Shaping a minibinder against a monooxygenase family protein

An arginine stood out at this site, long enough to offer both a greasy stem to lean on and a positive tip to pair with. It belonged to our target, an antibiotic biosynthesis monooxygenase family protein from Hyphomicrobiales, possibly a single domain of it. Our binder was a helical miniprotein of 92 residues.

Target: MQCIAAKEQTREVATEVTVINKFAISPEAIDAFLAEFRAHRDLLAAQPGFLDGALYRKVDGPGRFTIVNLARWGSVEALRSARDALVRAYAARGEDPSSAYRRLGVEADLATYQALESY

Starting binder: GPPTKQDKKEMRESIKRIRENLKQLNEEFDEIDVGGMENLEEAKQKYVKASKKEAKKIAKKEKKLKKNGTLKELQFLYRQSNTLYNFFAILL

Co-folded model of the target and the binder:
Amino acid sequence: MQCIAAKEQTREVATEVTVINKFAISPEAIDAFLAEFRAHRDLLAAQPGFLDGALYRKVDGPGRFTIVNLARWGSVEALRSARDALVRAYAARGEDPSSAYRRLGVEADLATYQALESY
Amino acid sequence: GPPTKQDKKEMRESIKRIRENLKQLNEEFDEIDVGGMENLEEAKQKYVKASKKEAKKIAKKEKKLKKNGTLKELQFLYRQSNTLYNFFAILL
Repeated sequence: MQCIAAKEQTREVATEVTVINKFAISPEAIDAFLAEFRAHRDLLAAQPGFLDGALYRKVDGPGRFTIVNLARWGSVEALRSARDALVRAYAARGEDPSSAYRRLGVEADLATYQALESY
Repeated sequence: GPPTKQDKKEMRESIKRIRENLKQLNEEFDEIDVGGMENLEEAKQKYVKASKKEAKKIAKKEKKLKKNGTLKELQFLYRQSNTLYNFFAILL
């Protein structure tokens, strides 16, 4: 018999989110991409609410994405604040965060997920 | 050499994806709330302005490449529009 308690939504329930960013990058552009990505990653990972991350390189398979990054955040609000810090940093540089990737011909799939389950 | 049947199919798909990305960007340009913190507001305004300029360049180039472009050129333009949209959507 599953729990019969009524589900109640509360504002204080913090829910972790996982950013899964996937990139398709030509072989000749990978080093330049990683340099730019690491600058983004280092700035974001220094912000409050960052939990951990992992950067993956594809080693096999027909999928088109060559690099995938996972980053866990304690809340959507913390992620938003960290992204605002990135936007401010790039405004000071006179470039938008996508500019280098566009010059390199990078394809991106950027999304934020909530875990359904662990196994 | 001349484009194959498969190249033409992929070129049409690239055009479709470019147009989808530009449509999504244009819808979001009007929804951005840049109020609040002054240095953040100014930074976001600069980002929106830069993105609008790049989206216009991409739209013009798509029209030209639809007529005279190669598959490789259209795929590169698709990736530029895709990256512009994805970063805009998550950061603004």

That arginine was the target's Arg102. To one side lay a largely hydrophobic patch around Val87, Pro97, Tyr101 and Leu110; to the other, Gly105 to Ala108 ran from a loop into a strand with accessible backbone. The binder met them mainly with its second and third helices. Every structure and change in binding here was computed, and none was measured. Each round was compared with the working design, the best so far.

Round 1. Here is what E62Y and K72E did to the binder: they raised its predicted affinity. Neither position, in the second and third helices respectively, touched the target steadily before or after. The binder's Glu41 came near the target's Asp84, a meeting of like charges, so the contacts did not explain the gain. Both substitutions were carried forward.

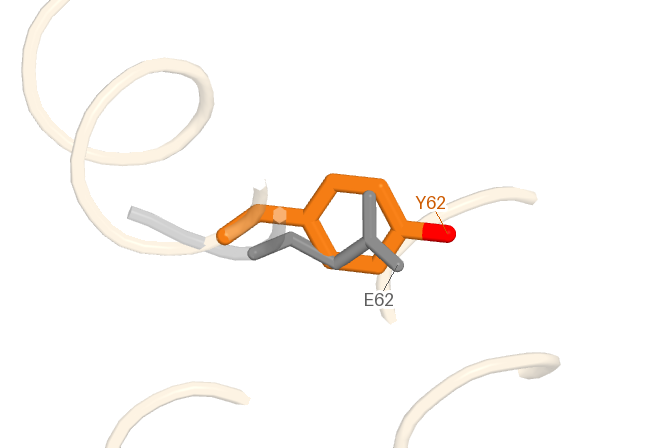
E62Y, with no target residue close enough to draw; in close-ups the old side chain is gray, the new one orange and the target blue. Throughout, dashed lines are the polar contacts of just the one model drawn; a bond that most other predictions lack is treated as absent in the text.

Round 2. Applied to the working design, Y47R and L91R were predicted to be roughly binding-neutral. Tyr47, in the second helix, had covered the target's Val87, Asp96 and Pro97; arginine retained only Val87. Leu91, in the third, had nestled among the target's Arg83, Leu86, Val87 and Pro97; its replacement merely grazed Arg80. Why losing that packing cost so little was unclear. The pair was not kept.

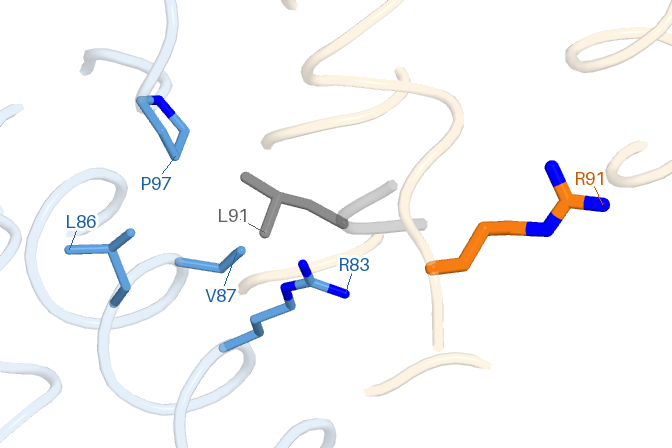
L91R beside the target's Arg83, Leu86, Val87 and Pro97.

Round 3. If R79M and T83D went ahead, the prediction said, the working design would remain by far the better binder. Arg79 and Thr83, both in the third helix, had hydrogen-bonded to the target's backbone at Gly105 and Val106 respectively. The variant could not be placed reliably. Methionine cannot donate such a bond, nor ordinarily can aspartate, which may explain the loss.

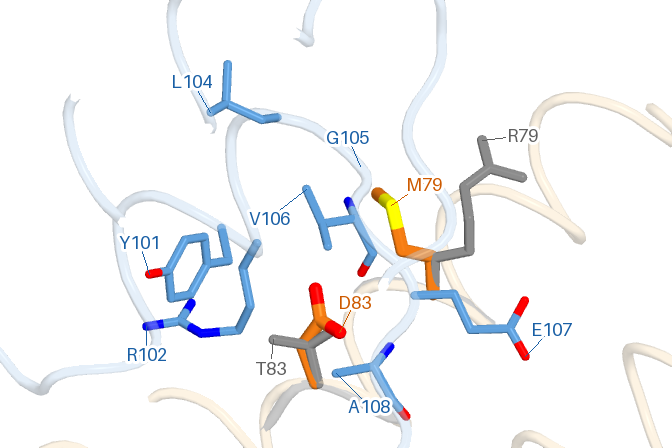
T83D and R79M, overlaid on the earlier pose, with the target's Tyr101, Arg102 and Gly105 to Ala108.

Round 4. Should Y78N and L84Q be made, recognition of the target was expected to deteriorate sharply. The third helix's Tyr78 had lain against the target's Glu107 and hydrogen-bonded to it; the shorter asparagine held no lasting contact. Gln84 kept leucine's contact with the target's Arg102 and added a hydrogen bond. But the binder shifted, and its Asn86 lost a bond to the target's Ala108 backbone, suggesting a loosened hold on the strand.

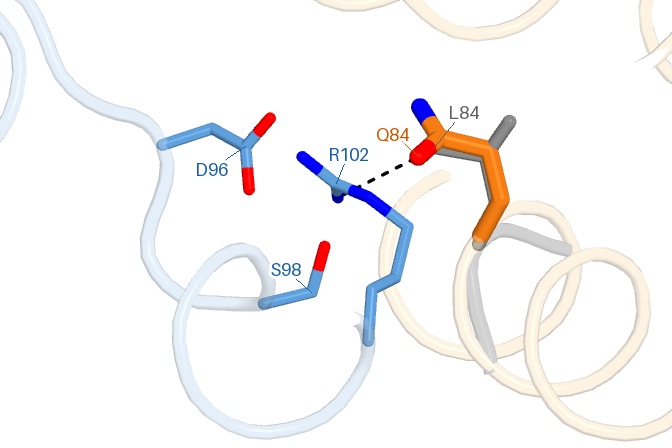
L84Q with the target's Asp96, Ser98 and Arg102.

Round 5. Here E41W and R79W were examined, and predicted binding was diminished. Glu41, in a binder loop, had formed a salt bridge with the target's Arg88, while tryptophan found no stable partner. Trp79 still rested on the target's Gly105 and Glu107, but lost Val106 and the backbone hydrogen bond. Bulk apparently could not make up for the missing polar interactions.

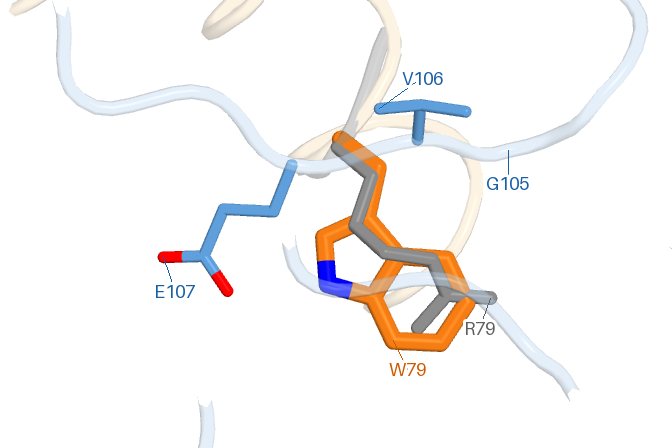
R79W with the target's Gly105, Val106 and Glu107.

Round 6. Carrying F76L and N82D, the binder was predicted to attach far less firmly. In the third helix, Phe76 had rested on the target's Gly105, and Asn82 had hydrogen-bonded to its Ala108 backbone. Leucine only brushed Glu107, and aspartate scarcely reached Ala108. Aspartate lacks asparagine's donor group and brings negative charge near the target's Glu107, either of which could have hurt.

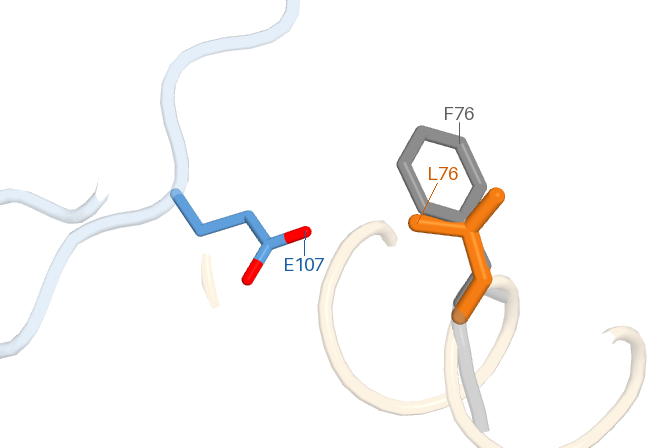
F76L with the target's Glu107, the old binder overlaid on the new pose.

Round 7. N82F and L84W did this to the binder: they greatly lowered its predicted affinity. No dependable pose emerged. Phenylalanine could not reproduce Asn82's bond to the target's Ala108, and tryptophan may have been too bulky for leucine's place beside its Arg102.

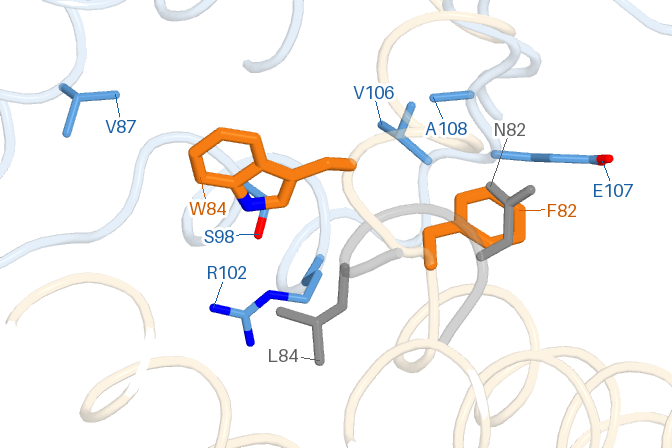
L84W and N82F, overlaid on the earlier pose, with the target's Ser98, Arg102, Glu107 and Ala108.

Round 8. Applied to the working design, R79H and L84W strongly disfavored predicted binding. The binder's position was again uncertain. Histidine probably lacked the reach that let Arg79 lie along the target's Gly105 to Glu107. Tryptophan at 84 was shared with the previous round, though neither round isolated it.

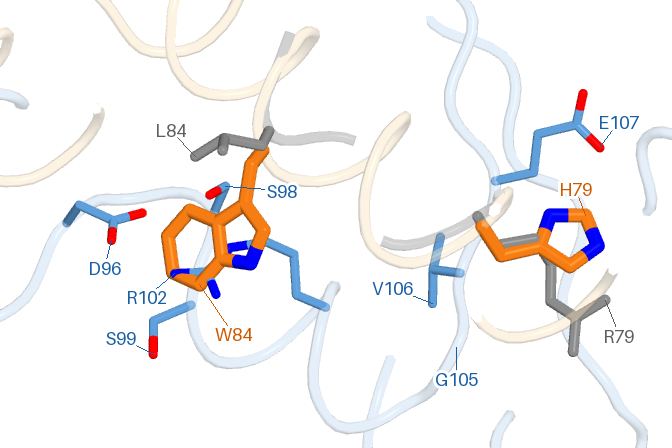
R79H and L84W, overlaid on the earlier pose, with the target's Arg102 and Gly105 to Glu107.

Round 9. If Q80Y and F87P went ahead, the working design was expected to be much the better binder. Within the third helix, Gln80 had leaned on the target's Arg102, and Phe87 had sat among its Pro97, Ser98, Tyr101 and Leu110. The variant had no trustworthy placement. Proline removed that ring and, lacking a backbone amide hydrogen, may also have disrupted the helix.

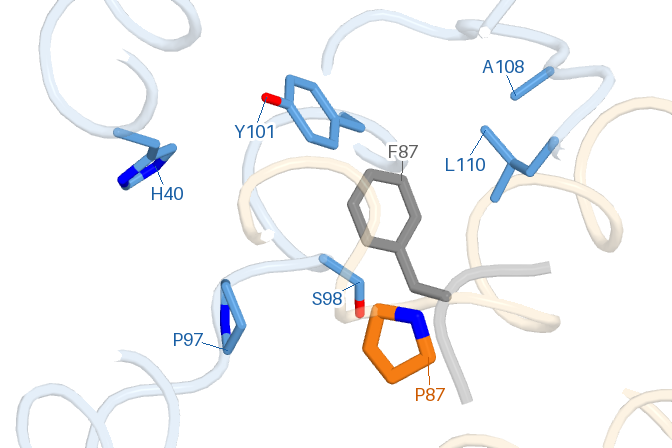
F87P with the target's Pro97, Ser98, Tyr101 and Leu110.

Round 10. Should Y47V and T83S be made, predicted recognition would deteriorate. Val47 kept the target's Pro97 but exchanged Val87 and Asp96 for Tyr90 and Ala91. Ser83 preserved the bond to the target's Val106 backbone, yet without threonine's methyl group it no longer touched Tyr101 or Arg102. The binder's Leu84 also left Arg102, so thinner packing there was a plausible cause.

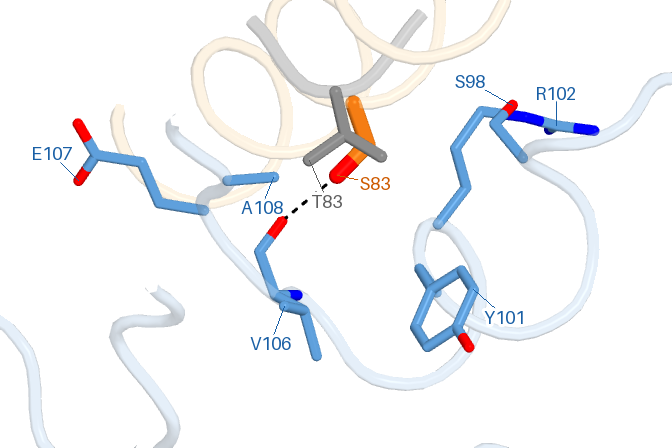
T83S with the target's Tyr101, Arg102 and Val106.

Round 11. Here Y47K and F87A were examined, and modelled binding was diminished. Lys47 stayed against the target's Val87 and formed a salt bridge with Asp96, but let go of Pro97. Ala87 only skimmed the target's Ser98 and Leu110. Since position 47 had accepted a long, positive side chain in round 2, the hollow left by Phe87 seemed the likelier cause.

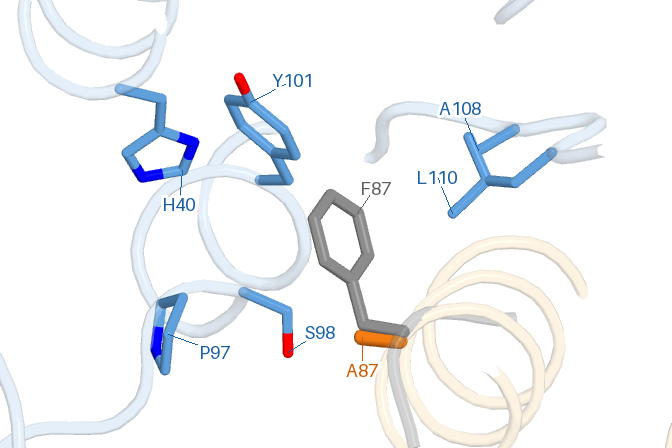
F87A with the target's Pro97, Ser98, Tyr101 and Leu110.

Round 12. Carrying R79Q and L84N, the binder was expected to attach much less firmly. Gln79 touched only the target's Gly105, without the hydrogen bond, while Asn84 still met Arg102. The binder's Asn86 also lost its bond to the target's Ala108, and Glu41 its salt bridge to Arg88. Shortening position 79 may have weakened the grip well beyond that residue.

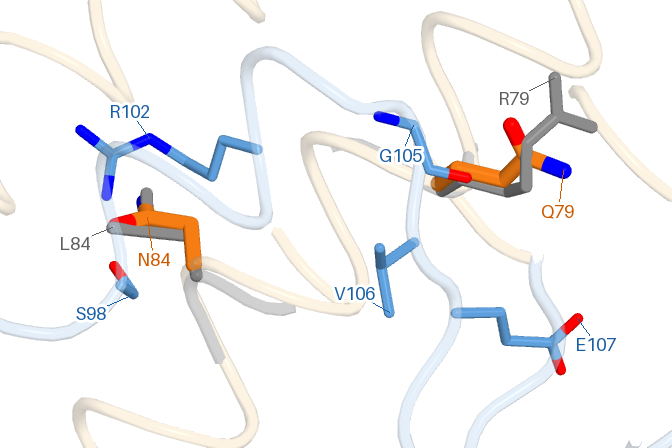
R79Q and L84N with the target's Arg102 and Gly105 to Glu107.

Round 13. Here is what Q80W and N86M did: they cut predicted affinity steeply. The model could not settle on a pose. Asn86, in the third helix, had hydrogen-bonded to the target's backbone at Ala108 and Leu110, using an amide that methionine lacks. Tryptophan may also have crowded the target's Arg102, where Gln80 had fitted.

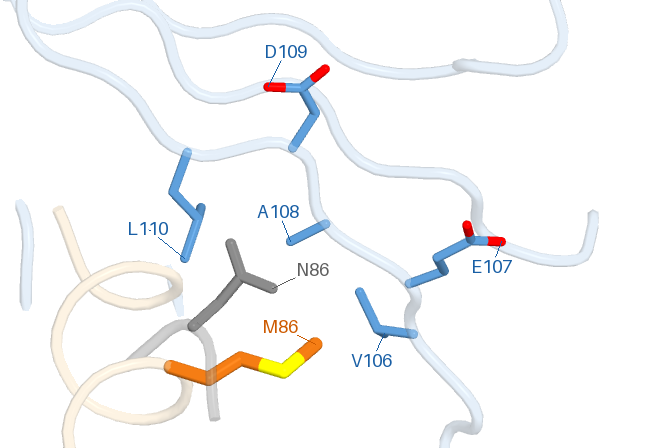
N86M with the target's Val106 to Leu110.

Round 14. Applied to the working design, T83N and F87M were about neutral for predicted binding. Asn83 retained threonine's packing and its bond to the target's Val106, adding another to the Tyr101 backbone. Met87 kept the target's Pro97, Ser98 and Tyr101 but not Leu110, and the binder's Tyr78 lost its bond to Glu107. Each replacement apparently preserved enough of the original chemistry, but neither was adopted.

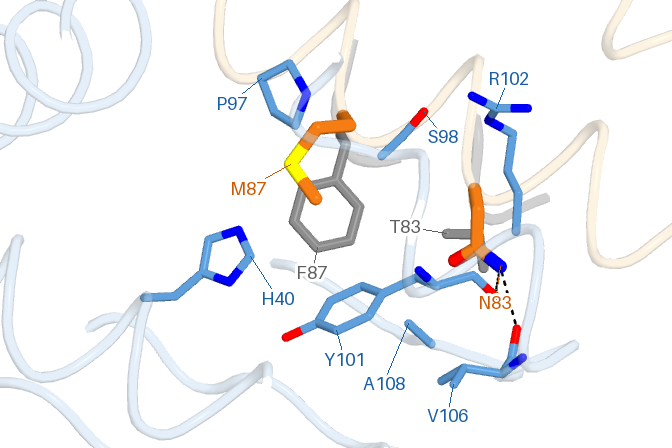
T83N and F87M with the target's Pro97, Tyr101, Arg102 and Val106.

Round 15. If A43M and E54R went ahead, the working design would stay far ahead in predicted binding. Both sat in the second helix: Ala43 against the target's Val87 and Arg88, and Glu54 in a salt bridge with Arg102. No credible complex was obtained. Reversing the charge would be expected to repel Arg102, and methionine may have been too large for alanine's place.

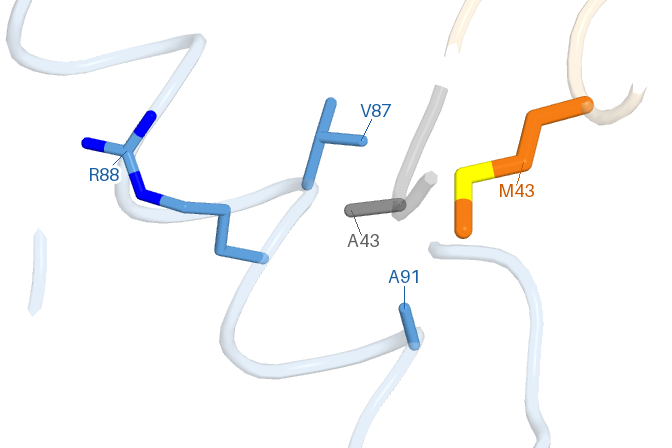
A43M, overlaid on the earlier pose, with the target's Val87, Arg88 and Ala91.

Round 16. Should A43G and Q80I be made, recognition was predicted to deteriorate severely. Again the placement was unreliable. Glycine removed the methyl group that met the target's Val87 and Arg88, and it tends to destabilize helices. Branched, nonpolar isoleucine may have suited the target's Arg102 less well than flexible glutamine.

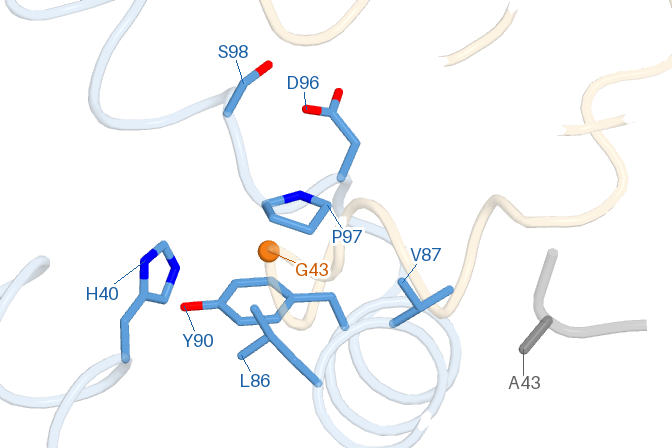
A43G with the target's Leu86, Val87, Tyr90 and Pro97.

Round 17. Here R17K and Q80G were examined, and computed binding was greatly diminished. Arg17, in the first helix, had only sat near the target's like-charged Arg64, and lysine had no persistent contact. Gly80 lost touch with the target's Arg102, the pose moved, and the binder's Arg79 came away from Val106. The glycine was the more plausible cause, though it was not tested alone.

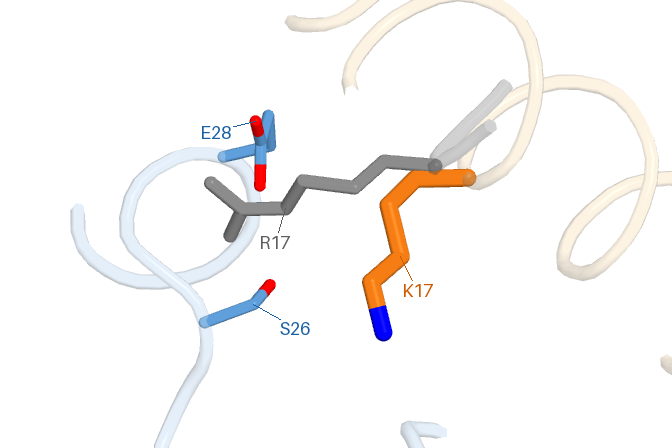
R17K with the target's Ser26 and Glu28, the old binder overlaid on the new pose.

Round 18. Carrying A43F and E73Q, the binder was predicted to attach far less firmly. Its pose could not be established. Glu73, in the third helix, had made no regular contact with the target, so suspicion fell on a large ring replacing Ala43 against the target's Val87 and Arg88.

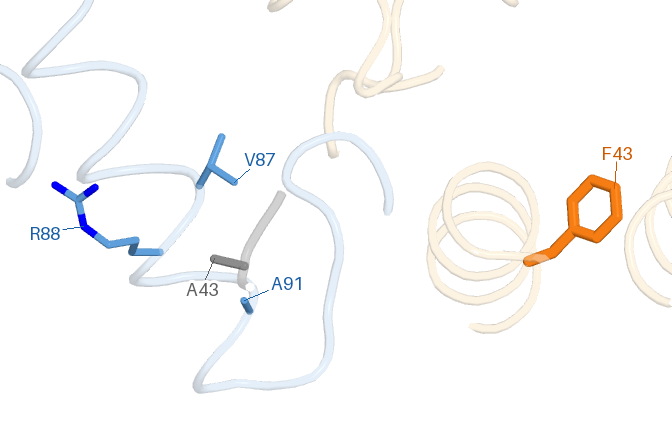
A43F, overlaid on the earlier pose, with the target's Val87, Arg88 and Ala91.

Round 19. Here is what K46V and L84Y did to the binder: they raised its predicted affinity. Position 46, in the second helix, only grazed the target's Ala91, before and after. Tyr84 kept leucine's contact with the target's Arg102 and extended to Asp96. A flat ring suits an arginine's side chain, and tyrosine perhaps offered more surface than glutamine or asparagine without tryptophan's width, though valine's share could not be separated. Both substitutions were kept.

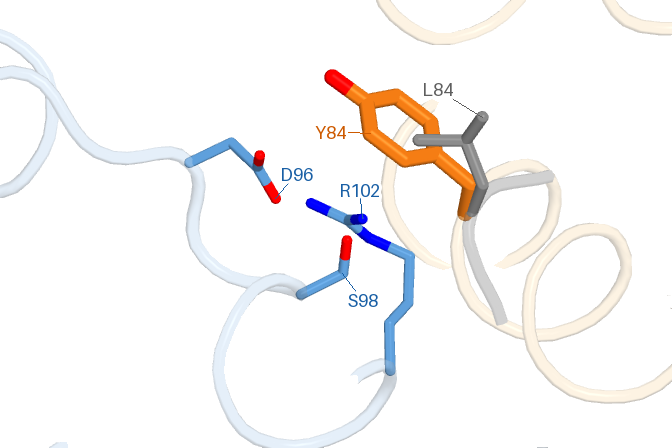
L84Y with the target's Asp96, Ser98 and Arg102.

That variant was the best overall. With K46V, E62Y, K72E and L84Y, it had a confidently modelled interface and was predicted to bind far better than the starting design.

Final binder: GPPTKQDKKEMRESIKRIRENLKQLNEEFDEIDVGGMENLEEAKQVYVKASKKEAKKIAKKYKKLKKNGTLEELQFLYRQSNTYYNFFAILL

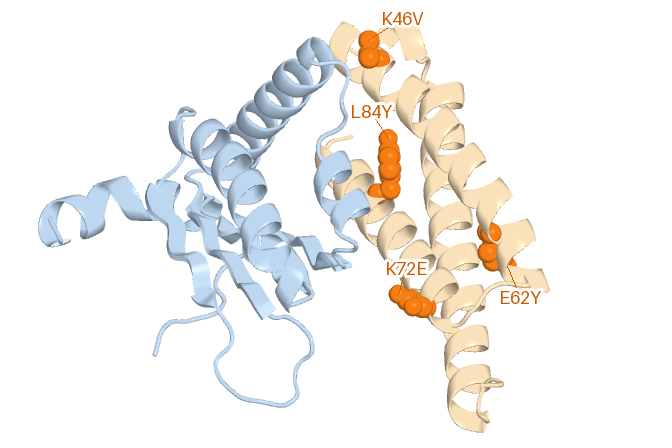
The final complex, target pale blue and binder pale orange, with side chains that differ from the start as orange spheres.

So what did this target want? Because substitutions came in pairs, the answers were inferences. Along the target's Gly105 to Leu110, the predictions favored side chains that hydrogen-bond to backbone: the binder's Arg79, Asn82 and Asn86, with threonine or asparagine at 83, and Tyr78 beside Glu107. Around the target's Arg102, they favored the binder's negative Glu54, flexible Gln80 and tyrosine at 84. On the hydrophobic patch, they favored a sizeable nonpolar residue at binder position 87, phenylalanine or methionine, and a small alanine at 43, while 47 and 91 appeared more forgiving.

The predictions argued against removing those backbone bonds, putting aspartate at 82 or 83, facing Arg102 with positive charge, crowding position 43, using tryptophan at 80 or 84, and placing glycine or proline in the contacting helices.